Reshaping a nanobody against a CopG family transcriptional regulator

A methionine on a helix of the target, a CopG family transcriptional regulator, lies at the heart of this binding site. All three binding loops (CDR1, CDR2 and CDR3) of the starting binder, a 116-residue nanobody, reach it.

Target sequence: MNRKIGIVGIIVAERNKNAPLVNQILSEHAEIILARMGIPQKETDTGFISLFVEGNTDRIGSLTGKLGMIKGVTVKSLLISEKEKK

Starting nanobody: EVQLVESGGGQVETGGSLRLSCQASGSLSDLHGVAWFRQRPGKEREFVATIRISDGSTTYGSSVKGRFTISRDNAKSTVYLQMNSLKPEDTAVYYCYALSDSGPSWGQGTQVTVSS

Computed backbone of the complex, before any changes:
Amino acid sequence: MNRKIGIVGIIVAERNKNAPLVNQILSEHAEIILARMGIPQKETDTGFISLFVEGNTDRIGSLTGKLGMIKGVTVKSLLISEKEKK
Amino acid sequence: EVQLVESGGGQVETGGSLRLSCQASGSLSDLHGVAWFRQRPGKEREFVATIRISDGSTTYGSSVKGRFTISRDNAKSTVYLQMNSLKPEDTAVYYCYALSDSGPSWGQGTQVTVSS
């Protein structure tokens, strides 16, 4: 039905401050996260996280919406619809 | 911990409107954001709408976009969900959610029932 698959990119400014809350939100959505890659940039206190996600629109929206609330966190997604499986 | 109190739920006919309120115990400026979630009978809790406190930007679930509007009144420490063109599938317990530096907080929920 409204199932999506794709990628979610996350830029975390003020990483030392914001990473615990970001990680908590990611943990809460583990069931839709197929893979995760993170790259810290200590010189600017910034983190870059790439996710491969698969799930219904509401769960992906919960993830991106909660992350996007955090000041200093930027979230972008590229999602496509999956056909309903038999 | 931020405390959240929802109100405004009730019974309404298809096509009707309701306005939900979520009052936070402290200033909204202490929060990253506020959201509405809902739990339909027999379903898991699902995303409805968010508002980021820092700049007021909003996001909506696809099933409610165009019908529901999230807004805020900073002076009253309150976030609203205006629900228009209500349908029976909007029947659910609606929960307020807030995110602060100390983590998430949930309200206890308010029931919305949309009759045919």
């Amino acid at each position: 039905m409204n199932r999506k698959i794709g990628i979610v990119g996350i830029i975390v400014a003020e990483r030392n401050k914001n990473a615990p809350l970001v990680n908590q939100i990611l943990s809460e959505h583990a069931e839709i996260i197929l893979a995760r890659m993170g790259i810290p940039q200590k010189e600017t206190d910034t983190g870059f996280i790439s996710l491969f996600v698969e799930g219904n629109t509401d769960r992906i929206g919960s993830l991106t919406g909660k992350l996007g609330m955090i000041k200093g966190v930027t979230v972008k997604s590229l999602l496509i619809s999956e056909k309903e499986k038999k | 911990e931020v405390q959240l109190v929802e109100s405004g739920g009730g019974q309404v006919e298809t096509g009707g409107s309701l306005r939900l309120s979520c009052q936070a115990s402290g200033s909204l400026s202490d929060l990253h954001g506020v959201a509405w979630f809902r739990q339909r009978p027999g379903k898991e809790r699902e995303f409805v709408a968010t508002i980021r406190i820092s700049d007021g930007s909003t996001t909506y679930g696809s099933s409610v976009k165009g019908r529901f509007t999230i807004s805020r009144d900073n002076a009253k420490s309150t976030v609203y969900l205006q629900m228009n063109s209500l349908k029976p599938e909007d029947t659910a317990v609606y929960y307020c959610y807030a995110l602060s530096d100390s983590g998430p907080s949930w309200g206890q929920g308010t029931q919305v029932t949309v009759s045919s």

Every structure and binding outcome here comes from computation, not experiment. Numbering runs sequentially along each chain and follows no antibody scheme.

The methionine is target Met69. At the start, binder His32, Thr50, Arg52, Tyr97 and Leu99 surround it, and Leu99 also meets the target's hydrophobic Leu21, Ile25 and Ile70. From the binder's framework, Phe37 and Phe47 rest against the stretch from target Gly61 to Lys66. Each round makes one or more replacements in the incumbent, the best design so far.

1. S100K produces tighter predicted binding than the starting design. In CDR3, binder Ser100 only grazes target Leu21, and lysine does the same. Elsewhere, binder Ser54 comes to rest against target Lys71, but the contacts at position 100 itself do not explain the gain. The replacement is carried forward.

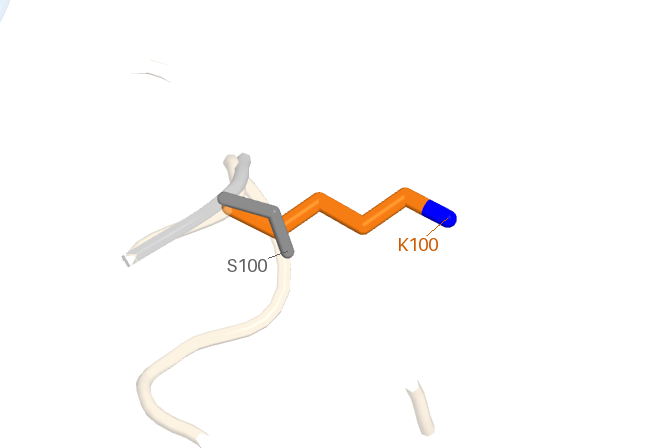
Close-up of S100K, with the old side chain gray and the new one orange; target residues, blue in these views, are too distant to appear here. Throughout, dashed lines are the polar contacts of just the one model drawn; the description keeps to bonds found in a majority of the models.

2. T50G+D101Q is predicted to outperform the incumbent. In CDR2, glycine gives up the contacts of Thr50 with target Gly65 and Met69, while binder Ala35 now meets Met69 and Phe47 shifts from target Gly61 to Gly65. In CDR3, Asp101 only brushes target Lys17 and Leu21, whereas the longer, neutral glutamine hydrogen-bonds to the Lys17 backbone. Either replacement could be responsible, and both are kept.

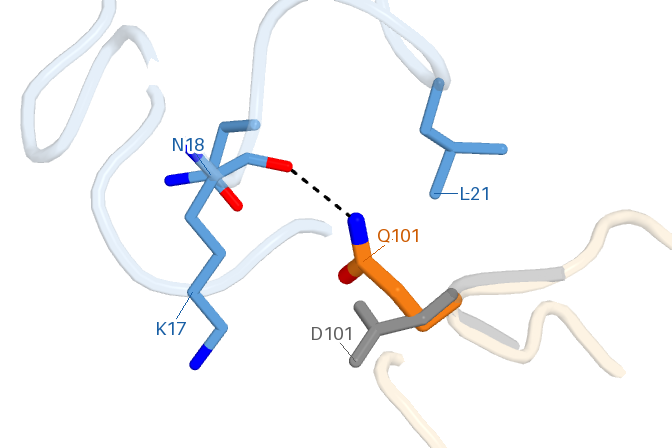
D101Q with target Lys17, Asn18 and Leu21.

3. Relative to the incumbent, G103R seems to strongly disfavor complex formation in the model. Binder Gly103, in CDR3, lightly touches target Leu21 and Gln24. Arginine finds no lasting contact, although binder Phe47 regains target Gly61. Glycine takes little room and allows unusual backbone angles, and the loop may need either property. The incumbent stays.

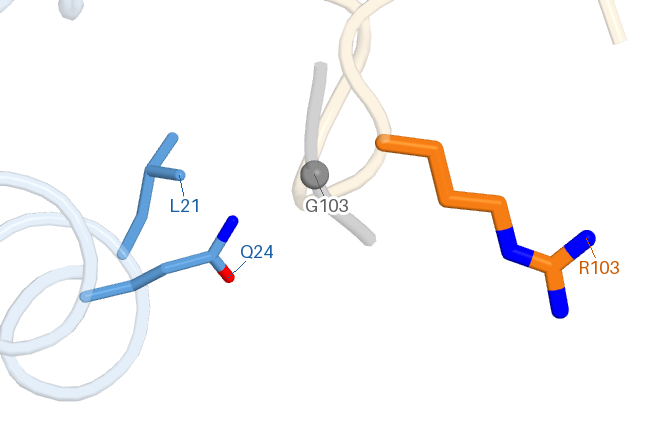
G103R with target Leu21 and Gln24.

4. Introduced into the incumbent, A35P produces a large loss in predicted binding. Binder Ala35, at the end of CDR1, sits against target Met69, but the proline variant cannot be placed reliably on the target. Proline restricts the backbone and lacks an amide hydrogen, so it may distort the strand beneath the binding face. Ala35 is retained.

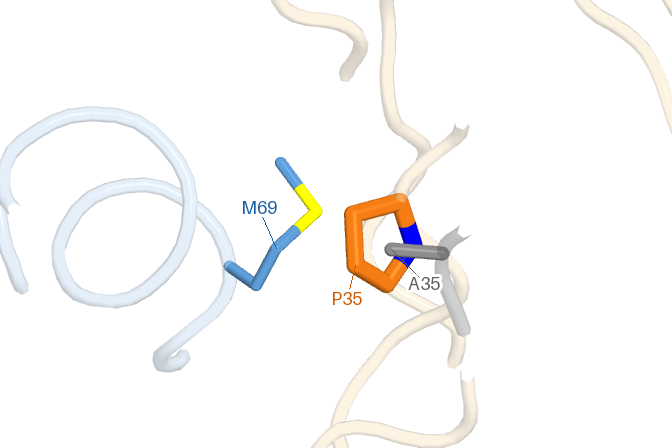
A35P with target Met69.

5. Should the binder carry I51F+G103N, its affinity is expected to fall sharply. Position 51 in CDR2 skims target Met69 with either side chain, while Asn103 loses glycine's light touch on target Leu21 and Gln24. Binder Leu99 also parts from target Ile25. A new salt bridge from binder Arg40 to target Asp58 and added Phe47 packing do not compensate. Round 3 casts suspicion on G103N, though the pair leaves this unproven. Neither is kept.

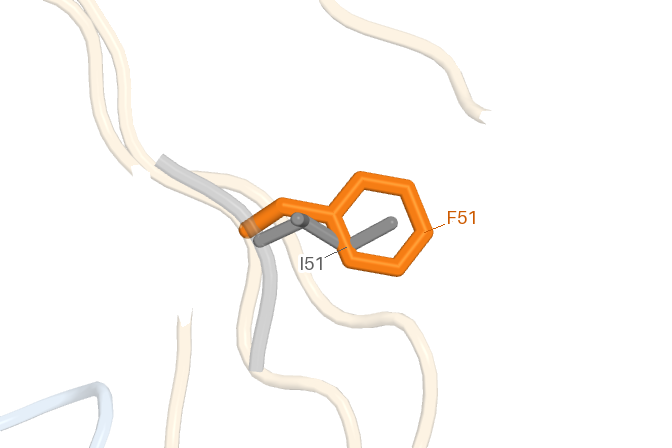
I51F, with no target residue near enough to draw.

6. Predicted binding strength for the G103K variant is far lower than for the incumbent. Lysine holds neither target Leu21 nor Gln24, even as binder Arg40 pairs with target Asp58 and binder Phe47 reaches Gly61. Since the variant with neutral asparagine also fares badly, the loss of glycine is a likelier common cause than positive charge. Gly103 remains.

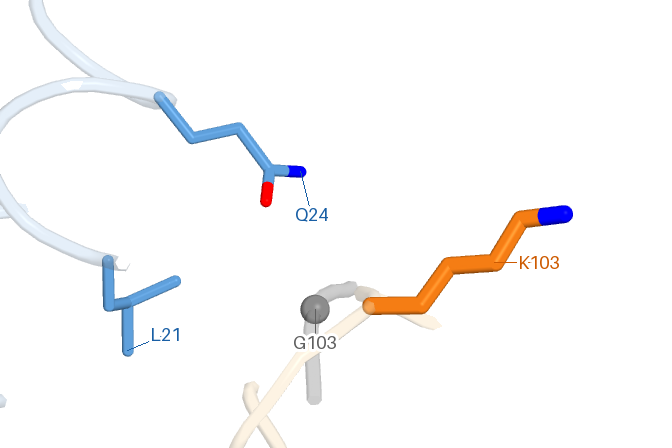
G103K with target Leu21 and Gln24.

7. What S102D produces is essentially unaltered predicted binding. Binder Ser102, in CDR3, has a faint contact with target Gln24, and aspartate has no steady partner. Binder Phe47 and Gln101 gain packing against target Gly61 and Lys17 respectively, while Leu99 loses target Ile25. These shifts may cancel out or simply matter little. The replacement is not adopted.

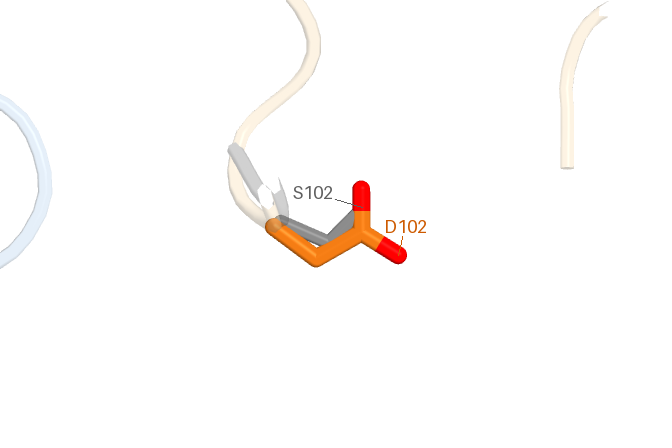
S102D, with no target residue close enough to show.

8. I51L roughly matches the incumbent in predicted binding. Isoleucine and leucine are hydrophobic isomers, and at this CDR2 position each only grazes target Met69. So mild a change at so marginal a contact plausibly leaves the interface as it is. Ile51 stays.

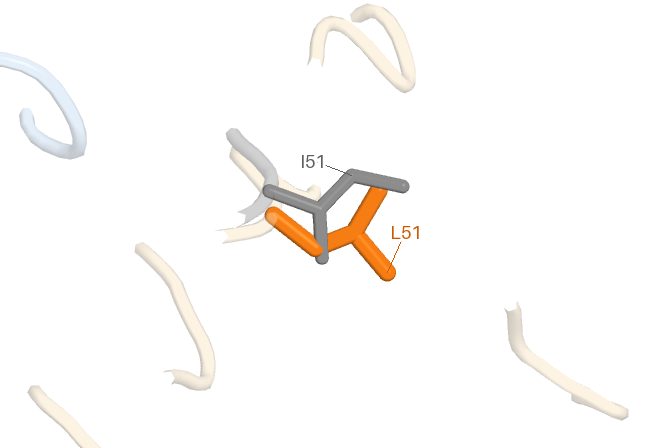
I51L, with no target residue within drawing range.

9. Compared with the incumbent, R52G is predicted to disfavor complex formation. Binder Arg52, in CDR2, hydrogen-bonds to the backbone of target Gly68 and Val73 and lies against Met69. Glycine keeps only a slight touch on Met69. Arginine offers both a long nonpolar stem and donors suited to backbone carbonyls, and losing them probably explains the decline. Arg52 is retained.

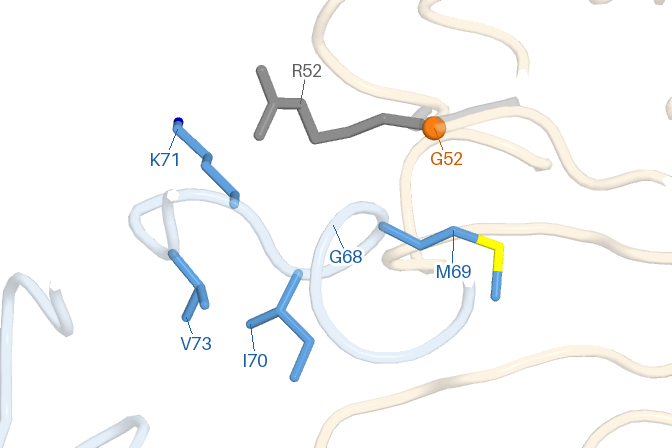
R52G with target Gly68, Met69, Ile70, Lys71 and Val73.

10. Placed in the incumbent, V34I+L99N produces a large loss in computed binding. Binder Val34, in CDR1, scarcely reaches target Met69, whereas Leu99, in CDR3, nestles among target Leu21, Ile25 and Ile70. The variant has no trustworthy bound structure to inspect. A polar amide would suit that greasy patch poorly, making L99N the likelier cause, though this round cannot separate the two. Both are dropped.

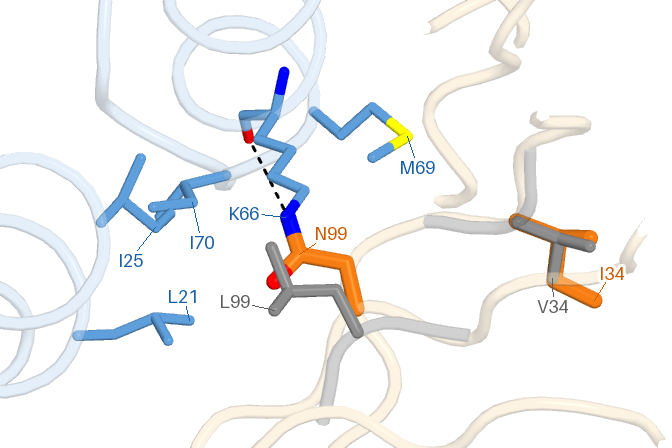
V34I+L99N with target Leu21, Ile25, Lys66, Met69 and Ile70.

11. If the binder carries I51K+S54Q, its predicted affinity falls. Both positions lie in CDR2 and keep their partners: residue 51 still brushes target Met69, and residue 54 still leans on target Lys71. The contacts therefore do not explain the loss. A charge at the normally inward-facing position 51 might unsettle the loop, but that is conjecture. The incumbent stands.

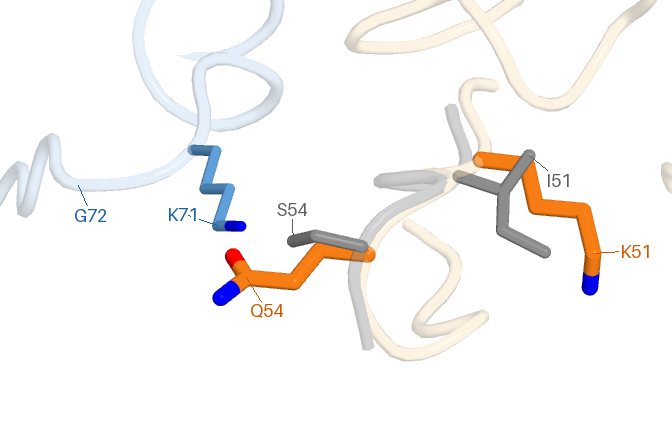
I51K+S54Q with target Lys71 and Gly72.

12. Modelled binding strength for the Y97W variant is higher than for the incumbent. At this CDR3 position, tyrosine and tryptophan both lie against target Lys66 and Met69. The broader indole ring probably covers the methionine and the lysine's hydrocarbon stem more fully. Binder Gln101 gains packing against target Lys17, while binder Ala35 and Leu99 lose target Met69 and Ile25 respectively. Trp97 joins the incumbent.

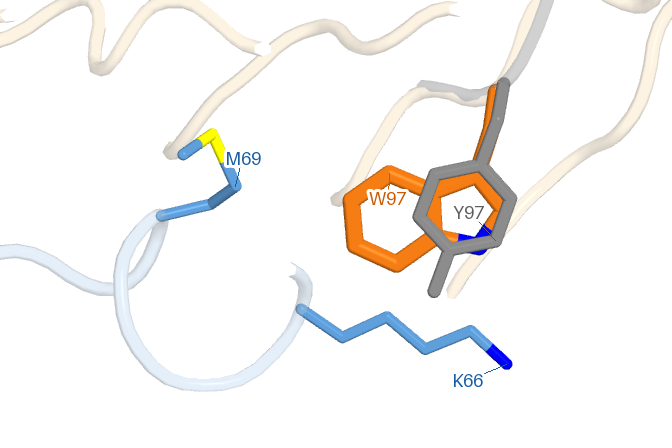
Y97W with target Lys66 and Met69.

13. D30S yields about the same predicted binding as the incumbent. Neither aspartate nor serine at this CDR1 position makes a persistent contact with the target, which is probably why removing the negative charge matters so little. Asp30 stays.

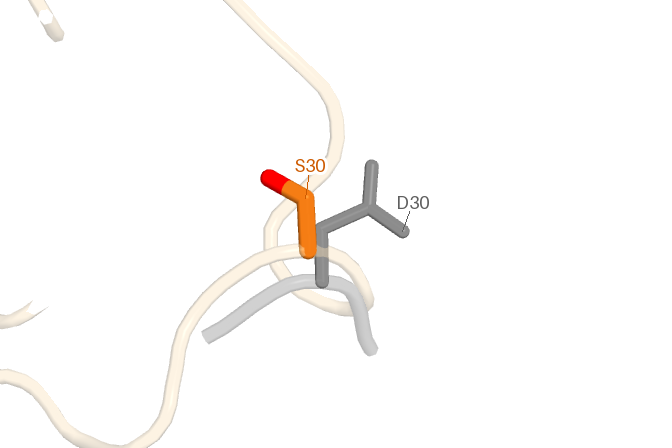
D30S, with no target residue near enough to appear.

14. W97Y+L99T is predicted to underperform the incumbent by a wide margin. Beforehand, binder Trp97 covers target Lys66 and Met69, and Leu99 meets target Leu21 and Ile70; afterward, no dependable complex emerges. W97Y undoes the gain of round 12, but earlier designs dock with tyrosine there. That points to the shorter, more polar Thr99 as an additional problem. Neither replacement is kept.

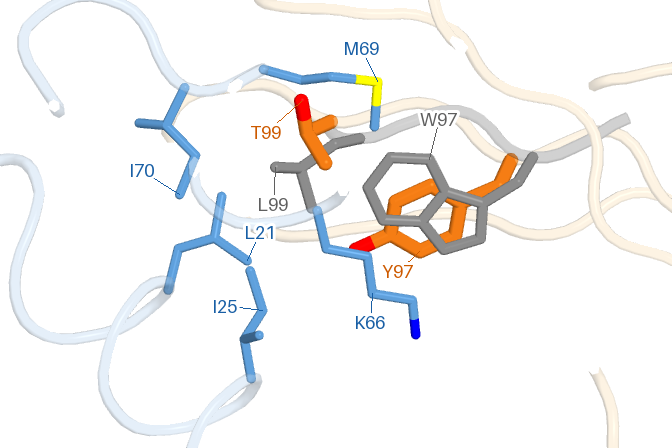
W97Y+L99T with target Leu21, Ile25, Lys66, Met69 and Ile70.

15. Relative to the incumbent, V34I seems to leave modelled complex formation unaffected. The slightly larger isoleucine grazes target Met69 just as valine does. Although the incumbent now carries Trp97, this result strengthens the inference that L99N drives the loss in round 10. Val34 remains.

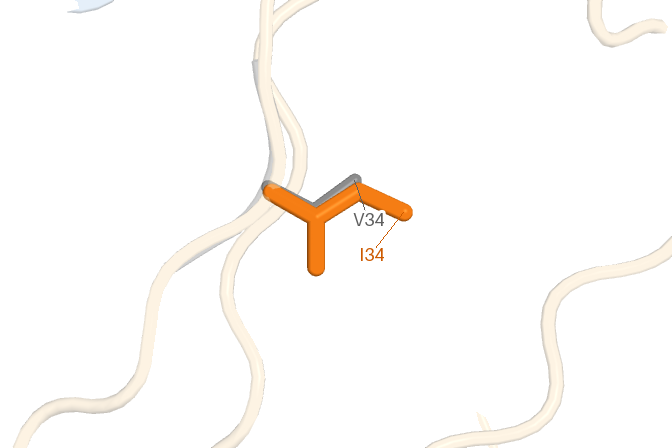
V34I, with no target residue close enough to draw.

16. Introducing G33P+G103L brings a large loss in predicted binding. Binder Gly33, in CDR1, lightly touches target Met69, and Gly103 does likewise with target Leu21 and Gln24. With both replaced, the binder's position on the target becomes uncertain. The result fits the apparent need for glycine at 103, but a rigid proline at 33 could also do harm. Both glycines are retained.

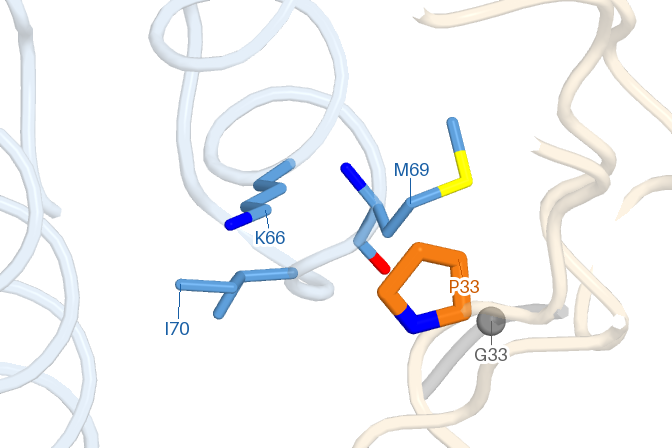
G33P, laid onto the earlier design's pose, with target Lys66, Met69 and Ile70.

17. Should the binder carry L99F+S102D, its affinity is expected to drop steeply. In the incumbent, binder Leu99 rests against target Leu21 and Ile70, and Ser102 has no stable contact. The variant gives no reliable bound arrangement. Because S102D alone is about neutral in round 7, L99F is the likelier cause: phenylalanine is hydrophobic, but its rigid ring may not fit the space. The incumbent is unchanged.

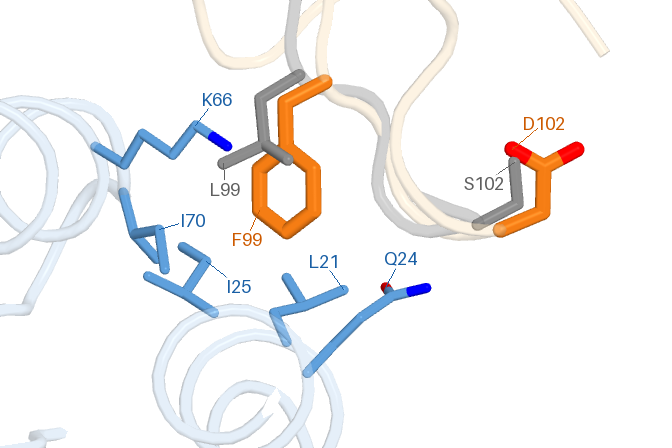
L99F+S102D with target Leu21, Gln24, Ile25, Lys66 and Ile70.

The best design overall is the one from round 12, carrying T50G+Y97W+S100K+D101Q. It is predicted to bind far better than the start, and its interface is modelled with confidence.

Final nanobody: EVQLVESGGGQVETGGSLRLSCQASGSLSDLHGVAWFRQRPGKEREFVAGIRISDGSTTYGSSVKGRFTISRDNAKSTVYLQMNSLKPEDTAVYYCWALKQSGPSWGQGTQVTVSS

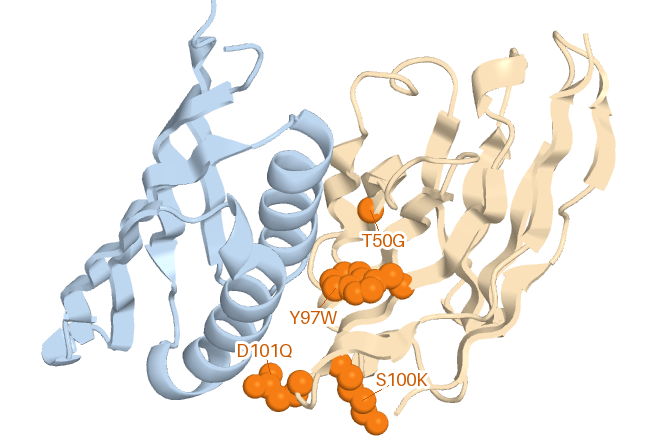
The whole final complex, with the target pale blue, the binder pale orange and the side chains that differ from the start as orange spheres.

For this target, the predictions favor a close hydrophobic fit around Met69 and the neighboring Leu21 and Ile70. Binder position 97 does better with tryptophan than tyrosine against target Lys66 and Met69. Position 99 appears to need leucine's size and nonpolar character, although its alternatives all come paired with other replacements. Binder Phe37 and Phe47 extend the packing over target Ser62, Gly65 and Lys66.

Around that core, the favored design hydrogen-bonds to the target's backbone: binder Arg52 to Gly68 and Val73, binder His32 to Lys71, and binder Gln101 to Lys17. Binder Glu44 adds a salt bridge to target Arg59. Gly50 and Gln101 are supported only as a pair, and Lys100 helps for no evident reason.

The predictions argue against replacing binder Gly103, removing the Arg52 side chain, putting proline at 35, making 99 polar or aromatic, and combining Lys51 with Gln54. The mild replacements tried at binder positions 30, 34, 51 and 102, which have little contact with the target, are tolerated but bring no predicted gain.